Designing a minibinder against a DUF3888 protein

The target is a DUF3888 domain-containing protein from Bacillaceae, and the sequence shown may be just one domain of it. Its site combines helices, strands and loops, with many nonpolar side chains among some polar ones.

Target sequence: MKKFSLISICLLLFLSLKPNEIPAENEDQFLESYATAEDIILNIIKPDVEQILREKYGENFIRWNYRDKEIVDLKLVHEQLDPRWFEITVSVIYKFKNNEDKITDGQAHIKLKVLPPAFSRNKETTEIESIDMFNIAERVD

Starting binder, 79 residues: MERLRKVAVFVDEDGNEVLSAYRAEGGETPLLKVGDVSADQLFMVALLLAYAPNFDDDEPEVFDIDDPDEIERRLLRRR

Here is the predicted structure of the unmutated complex.
């Protein structure tokens, strides 16, 4: 399981999401900016999504962009009345080198299993693992 | 003109507000005002708000950020 320094990532997000000018006396307000739940989730899982793409494409994986992803399903999985984990399905668009050595766009769905601290075994840390990659297609432009 | 309604607040053991959740008029996407919390705490709250975004109470719901079982119980109400 991976642990992140989310505070550093969130500070960067908060700076980029704060639309107002920054007067000196409002530095604390600038650091306490707003973010959507979806953006927070997507930034936290980014390394896990990238790892799946790198495992599939190896050196042919080029990149994906922050704005080329979307949560398309969020599901709480139960067993015998107890919640067991979240399943997060993300739609991603990425660039890769295909079999003809051409850089092109790929599209896929990636499903992750996530145990936040409320469900994790130690009640303190988040556990994330990939379950599946599906609906894989090369986008034709 | 955006009007935000506080729908949840997360407090530490001293009663300090360390996270708060807001919903814009029109009720679409919950927004988090983030304070000084751990990455794991922030992720847990983000999952709660994304999975169960419907806070229809007249007053904000209050959560203890250090009690993940309280947050788990809230998630179970949405089954």
């Amino acid at each position: 399981m991976k642990k992140f320094s989310l505070i550093s990532i969130c500070l960067l997000l908060f700076l980029s999401l704060k639309p107002n000018e920054i007067p000196a006396e409002n530095e604390d307000q600038f650091l306490e900016s707003y973010a959507t739940a979806e953006d927070i989730i997507l930034n936290i899982i980014k390394p896990d999504v990238e790892q799946i793409l790198r495992e599939k494409y190896g050196e042919n994986f080029i990149r994906w962009n922050y704005r080329d992803k979307e949560i398309v399903d969020l599901k709480l999985v139960h067993e015998q009345l107890d919640p067991r984990w979240f399943e997060i399905t993300v739609s991603v668009i990425y660039k890769f080198k295909n079999n003809e050595d051409k850089i092109t766009d790929g599209q896929a769905h990636i499903k992750l299993k996530v145990l936040p601290p409320a469900f994790s075994r130690n009640k303190e840390t988040t556990e994330i693992e990939s379950i599946d990659m599906f609906n894989i297609a090369e986008r034709v432009d | 003109m955006e009007r935000l309604r506080k729908v949840a607040v997360f407090v530490d053991e001293d009663g300090n507000e360390v996270l708060s959740a807001y919903r814009a008029e029109g009720g679409e996407t919950p927004l988090l005002k983030v304070g000084d919390v751990s990455a794991d705490q922030l992720f847990m709250v983000a999952l709660l708000l994304a999975y169960a975004p419907n806070f229809d109470d007249d007053e904000p719901e209050v959560f203890d950020i250090d009690d993940p079982d309280e947050i788990e119980r809230r998630l179970l109400r949405r089954r």

The binder's third strand lies along target residues 34 to 36. Its first helix faces target Ile40, Ile41 and Phe86, and its second reaches target Ala118 and Phe119. Every structure and binding outcome here is computed, and none is measured. Each variant mutates the working design, the best binder so far, and is compared with it.

The Ala50 to Val variant is predicted to bind more tightly than the starting binder. In the first helix, alanine only grazes target Ala37, Ile41 and Leu74, whereas valine nestles against them. The pose shifts, and binder Pro30 gains a backbone hydrogen bond to target Ala37. The extra methyl groups probably fill a nonpolar gap, and Val50 enters the working design.

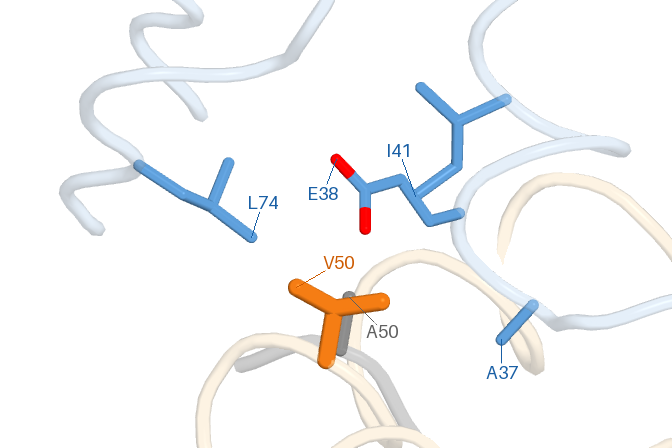
Ala50 to Val, with the old side chain gray, the new one orange, and target Ala37, Glu38, Ile41 and Leu74 blue. Each close-up shows one of several predicted models, with close polar atoms joined by dashes; the discussion ignores those that don't recur across predictions.

With Lys33 to Ile, Asp36 to Asn, Phe43 to Ala and Glu72 to Val, the modelled interaction keeps about the same strength. Binder Phe43 spans a hydrophobic patch including target Ile41, Ile44 and Val114, but alanine reaches only Ile44. Val72 loses a salt bridge to target Arg84, and Asn36 stays off the interface. In a shifted pose, Ile33 trades target Tyr34 for Phe30, which binder Leu4 and Tyr22 also meet, perhaps offsetting the losses. The working design is unchanged.

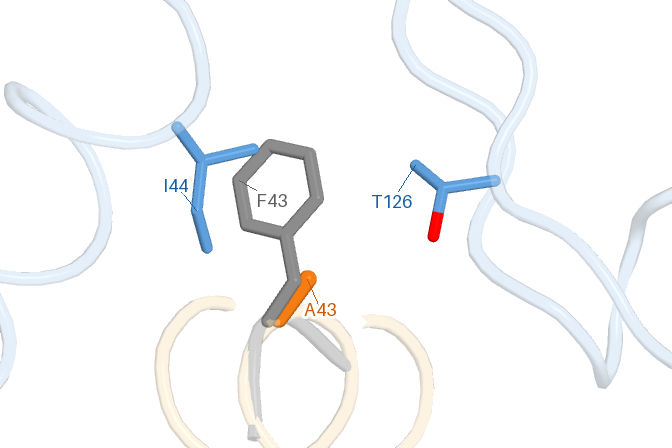
Phe43 to Ala near target Ile44 and Thr126, with the old binder laid onto the new pose.

For Leu32 to Phe with Glu72 to Leu, the short version is that worse binding is predicted. On the third strand, Phe32 preserves leucine's backbone bond to target Ala35 and its packing against Ala37 and Ile40. Leu72 still touches target Phe119 but cannot pair with Arg84. That lost charge pairing may contribute, though the previous variant tolerates it. Neither mutation is kept.

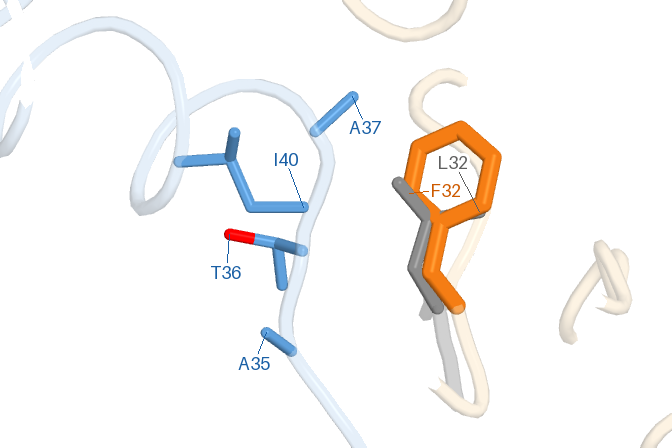
Leu32 to Phe beside target Ala35, Thr36, Ala37 and Ile40.

With Ala46 to Val and Leu48 to Tyr in the first helix, the binder is expected to bind worse. Val46 meets the same target residues as alanine, Ala37, Ile40 and Ile41, while Tyr48 adds target Phe119 to its Phe86 contact. Binder Val34 loses its backbone bond to target Ser33. Crowding is possible, but the contacts give no clear cause, and both mutations are dropped.

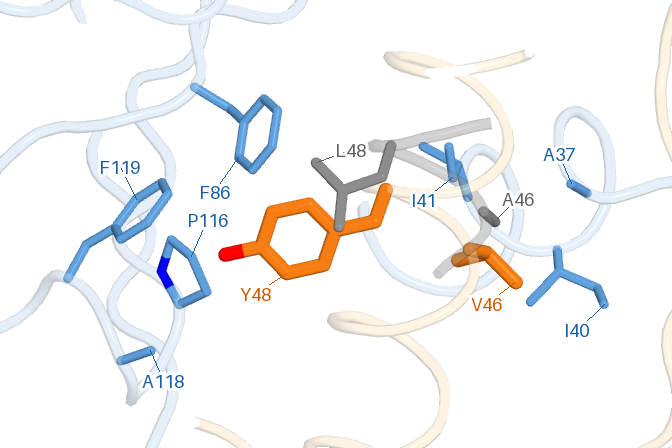
Ala46 to Val and Leu48 to Tyr among target Ala37, Ile40, Ile41, Phe86 and Phe119.

Thr29 to Asp, Leu32 to Phe, Asp36 to Glu and Tyr51 to Ser make the binder stick far less tightly in the prediction. Asp29 gives up target Ala37 and brings a negative charge near target Glu38. Ser51 is too short to replace a ring that covers target Leu74, Lys75, Leu76 and Phe86. Repulsion and lost packing are both plausible causes, since Phe32 retains its contacts and Glu36 makes none. The set is discarded.

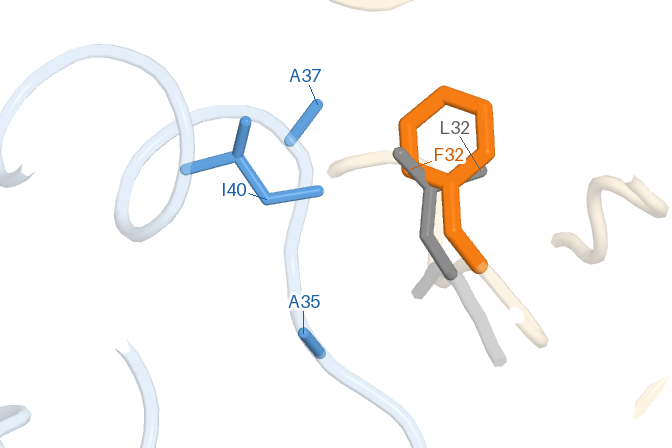
Leu32 to Phe next to target Ala35, Ala37 and Ile40.

Leu32 to Glu, Asp36 to Ala, Asp40 to Thr and Leu48 to Ile seem to diminish predicted affinity. In the first helix, Asp40 hydrogen bonds to the side chain and backbone of target Thr126, whereas threonine bonds to the backbone of target Glu124. As the pose shifts, Glu32 leaves the interface, Ile48 only brushes target Phe86, and Ala36 remains uninvolved. Several losses could share the blame, and nothing carries forward.

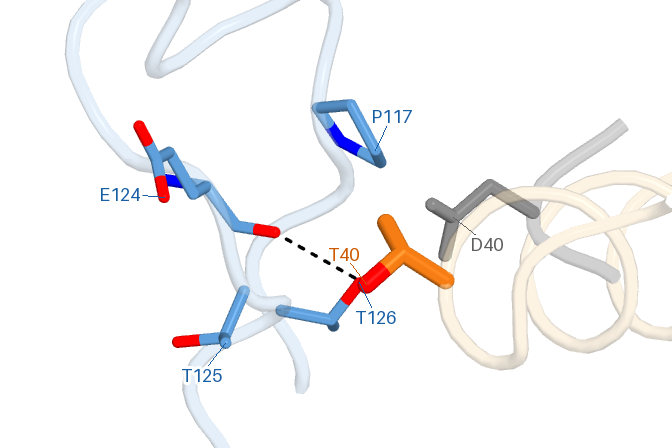
Asp40 to Thr with target Pro117, Glu124, Thr125 and Thr126.

The variant with Leu32 to Tyr and Lys33 to Asn is predicted to bind less tightly. Tyr32 abandons target Ala35, Ala37 and Ile40 for Tyr34, which residue 33 no longer touches. The strand slips by one residue, so binder Thr29 and Leu31 now make the backbone bonds to target Ala37 and Ala35. The contacts do not separate the effects of the two mutations, and neither is retained.

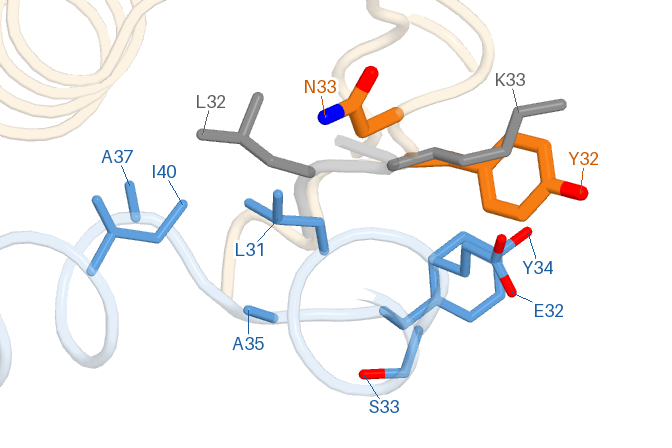
Leu32 to Tyr and Lys33 to Asn along target Ser33, Tyr34, Ala35, Ala37 and Ile40.

After Leu48 to Lys and Glu72 to Ile, the computed interaction loses strength. Lys48 lets go of target Phe86, a nonpolar partner that presumably suits leucine better. Ile72 touches target Pro83 and Phe119 but forfeits the Arg84 salt bridge. The working design stays as it is.

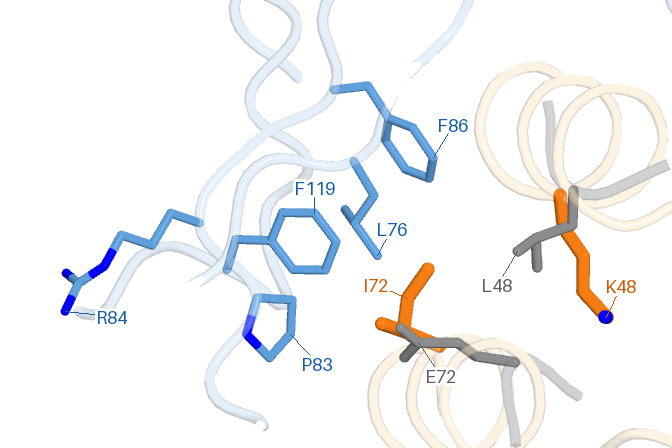
Glu72 to Ile and Leu48 to Lys near target Pro83, Arg84, Phe86 and Phe119.

For Leu42 to Phe alone, the prediction is much worse binding. Both side chains rest against target Ile40, but the pose moves, separating binder Leu32 from target Ala37 and binder Leu48 from target Phe86. The rigid ring probably fits this part of the first helix poorly and displaces its neighbors. Leucine stays.

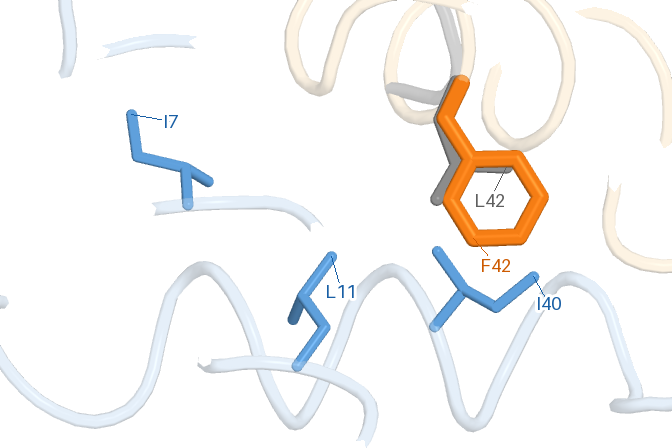
Leu42 to Phe with target Ile7, Leu11 and Ile40.

With Tyr22 to Ser, Leu32 to Tyr, Val50 to Ile and Leu76 to Asn in place, the binder is expected to bind far worse. Ser22, in the second strand, loses target Tyr34, while Tyr32 turns toward it and the third strand slips again. Ile50 additionally reaches target Glu38, and Asn76 exchanges target Leu76 for Pro83 and a hydrogen bond to His78. Lost aromatic packing at position 22 may matter, but no cause is isolated. All are set aside.

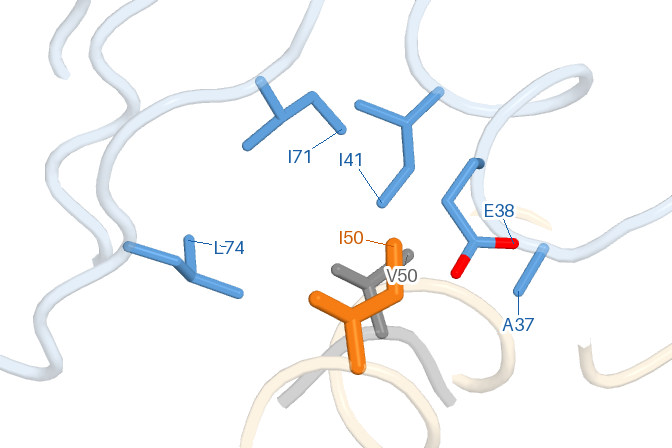
Val50 to Ile among target Ala37, Glu38, Ile41 and Leu74.

Lys33 to Ala, Val34 to Thr, Leu47 to Tyr and Val50 to Leu give a binder predicted to hold on much less tightly. Ala33 loses target Tyr34, and Thr34 loses the backbone bond to target Ser33. Tyr47 adds hydrogen bonds to the backbone of target Lys75 and Glu87, and Leu50 extends to target Glu38. Despite those gains, two larger side chains on one helix face may force the accompanying pose shift. None is adopted.

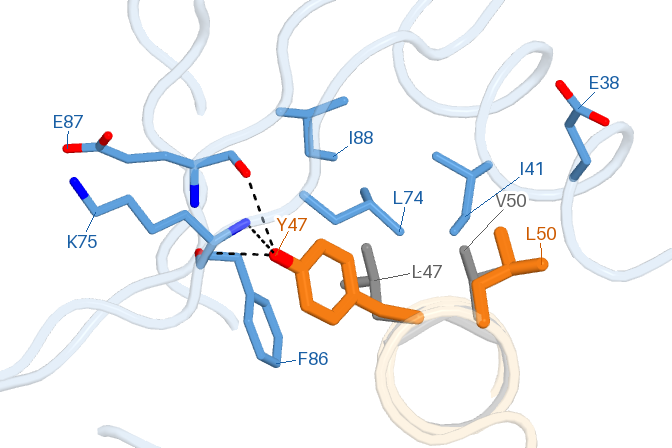
Leu47 to Tyr and Val50 to Leu facing target Glu38, Ile41, Leu74, Lys75, Phe86 and Glu87.

Val34 to Leu, Asp40 to Met, Val50 to Leu and Tyr51 to Lys appear to lower modelled affinity. Leu34 gains packing against target Ser33, Ala35 and Ile40, but Met40 gives up the hydrogen bonds to target Thr126. Leu50 trades target Leu74 for Glu38, and Lys51 replaces broad ring packing with a hydrogen bond to the target Leu74 backbone. The losses likely outweigh the gains, and the variant is dropped.

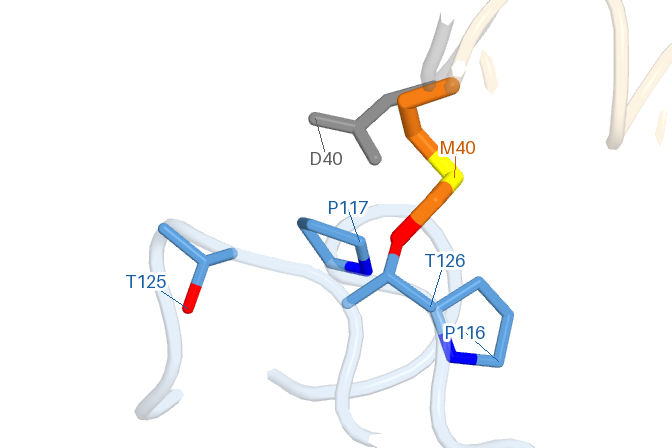
Asp40 to Met beside target Pro116, Pro117, Thr125 and Thr126.

The Leu31 to Glu variant is computed to bind less tightly. Glutamate still touches target Thr36, but neighboring binder residues Thr29 and Leu32 lose target Ala37. A charged side chain may sit less comfortably along this strand, although its own contact does not explain the result. Leu31 remains.

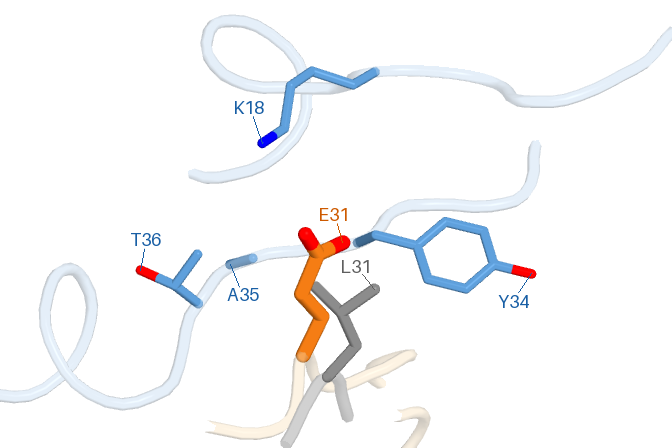
Leu31 to Glu near target Tyr34, Ala35 and Thr36.

With Leu76 to Phe in the second helix, the predicted interaction weakens. Old and new side chains both meet the target's own Leu76, so the ring finds no new partner. Farther away, binder Thr29 loses target Ala37 and binder Val50 gains target Glu38. These small changes leave the cause unclear, and leucine is kept.

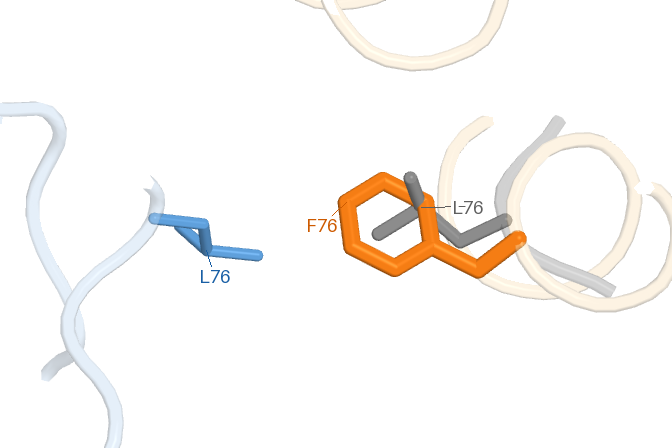
Binder Leu76 to Phe against target Leu76.

For Leu31 to Met, Leu32 to Ser, Gly35 to Asn and Leu42 to Lys, the forecast is far worse binding. The pose shifts, and Met31 takes over the contacts with target Ala35, Ala37 and Ile40 that residue 32 surrenders. Asn35, like glycine, has no steady partner. Lys42 hardly reaches target Ile40, which fits the idea that leucine suits that spot, though it is not isolated here. The set is rejected.

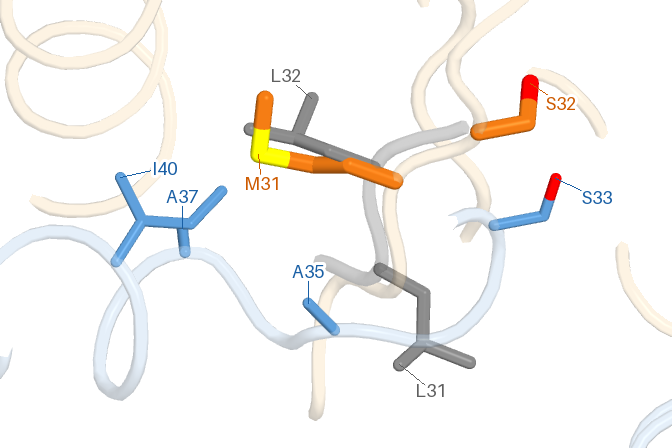
Leu31 to Met and Leu32 to Ser near target Ala35, Ala37 and Ile40, with the old binder laid onto the new pose.

With Leu4 to Gln, Val37 to Ala, Leu47 to Ile and Val50 to Ala, the binder is expected to bind much worse. Gln4 gains a hydrogen bond to target Tyr34, binder residue 37 stays out of contact, and Ile47 swaps target Ile88 for Leu74. Ala50 withdraws from target Ile41 and Leu74. Since this reverses a mutation that helps on its own, it probably accounts for part of the drop. Nothing is kept.

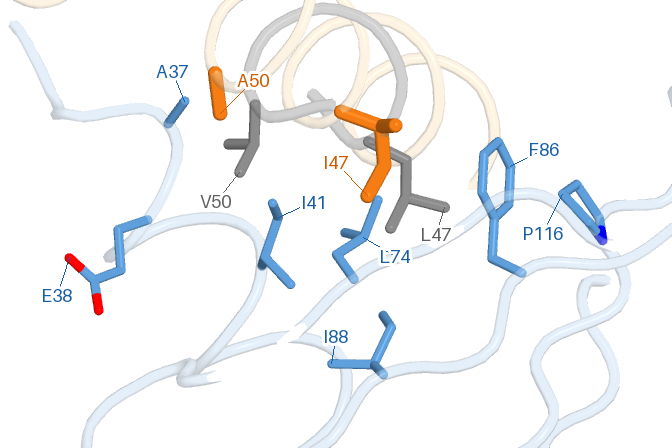
Leu47 to Ile and Val50 to Ala among target Ala37, Ile41, Leu74, Phe86 and Ile88.

Val37 to Phe, Ala39 to Ser, Leu48 to Arg and Glu72 to Leu greatly loosen the binder's predicted grip. Phe37 finds no partner, and Ser39, like alanine, only skims target Ile44. Arg48 loses target Phe86, as lysine does earlier. In the shifted pose, Leu72 spreads over target Phe86, Pro116, Ala118 and Phe119 but lacks the salt bridge. Its added packing apparently cannot offset the other changes, and the working design stands.

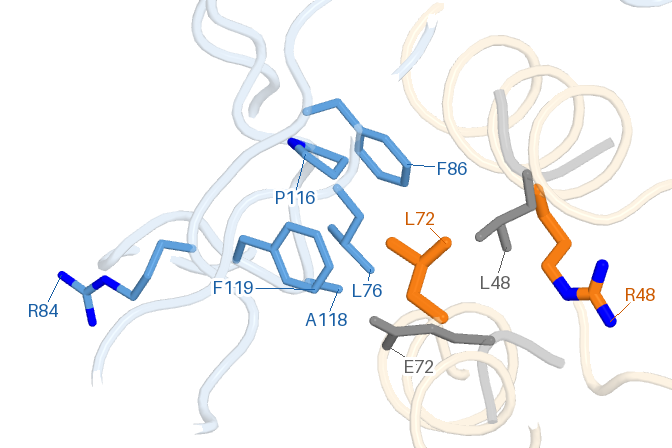
Glu72 to Leu and Leu48 to Arg with target Arg84, Phe86, Pro116, Ala118 and Phe119.

Pro30 to Tyr and Pro68 to Asp seem to enhance predicted affinity. Tyr30 preserves the backbone bond to target Ala37, and Asp68 still touches target Ala118. The pose adjusts, bringing binder Met44 to target Phe119, binder Leu49 to target Ala37 and binder Glu72 to target Pro83, while some strand contacts lapse. Replacing prolines may let the backbone settle better, but neither mutation can be credited alone. Both join the working design.

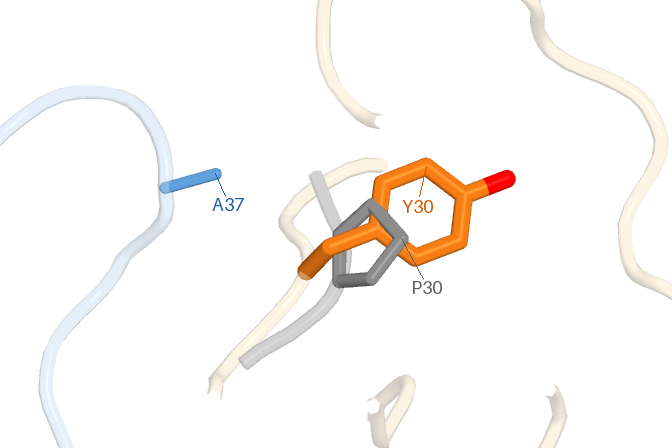
Pro30 to Tyr beside target Ala37.

The variant with Glu2 to Arg, Leu32 to His, Ala39 to Val and Ile71 to Tyr is predicted to bind more tightly. His32 leaves target Ala35 and Ile40 to lie against Ser33 and Tyr34, and Val39 reaches target Ile44, where alanine has no steady contact. Residues 2 and 71 remain off the interface. Added nonpolar packing at position 39 is a plausible contributor, though it is never tested alone. All four mutations carry forward.

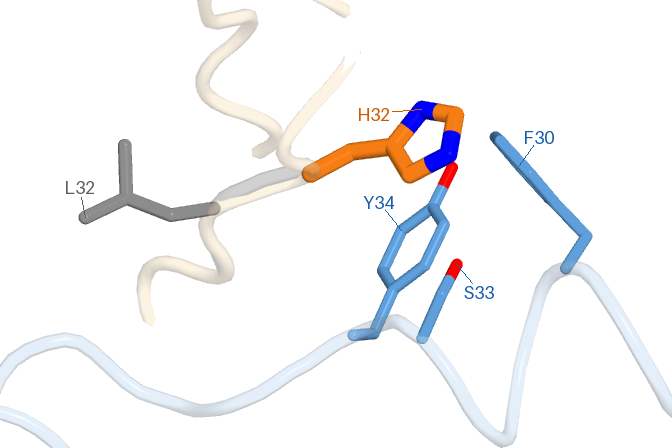
Leu32 to His near target Phe30, Ser33 and Tyr34, with the old binder laid onto the new pose.

This last variant is the best overall, with a confidently modelled interface and far better predicted binding than the start. It carries Arg2, Tyr30, His32, Val39, Val50, Asp68 and Tyr71.

Final binder: MRRLRKVAVFVDEDGNEVLSAYRAEGGETYLHKVGDVSVDQLFMVALLLVYAPNFDDDEPEVFDIDDDDEYERRLLRRR

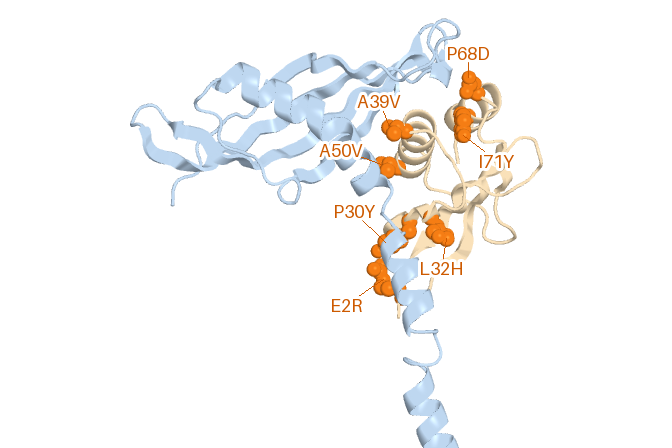
The final complex, with the target pale blue, the binder pale orange, and side chains that differ from the start as orange spheres.

Against this target, the predictions favor a closely fitted nonpolar helix face. The clearest preferences are binder Val50 over alanine, against target Ala37, Ile41 and Leu74, and binder Leu42 over phenylalanine, against target Ile40. Evidence from grouped mutations also favors a small residue at 46, leucines at 47 and 48, the Tyr51 ring over target Leu74 and Phe86, and Asp40 hydrogen bonding to target Thr126. Binder Val39 and Phe43 cover target Ile44, although the Phe43 ring can be lost in one combination without a predicted penalty.

Beside that helix, the favored design pairs binder Thr29 and Leu31 with the backbone of target Ala37 and Ala35. The same pairing occurs in poorer variants, so it is not sufficient by itself. Binder Tyr22, Tyr30 and His32 place rings against target Tyr34, while binder Glu72 and Leu75 meet target Phe119.

The predictions disfavor glutamate at binder position 31 and phenylalanine at 42 or 76. Less directly, they discourage a negative charge at 29 near target Glu38, positive charges at 42, 48 or 51, and side chains larger than valine at 50. They reward added bulk where there is a gap to fill, and extra contacts alone do not guarantee a better prediction.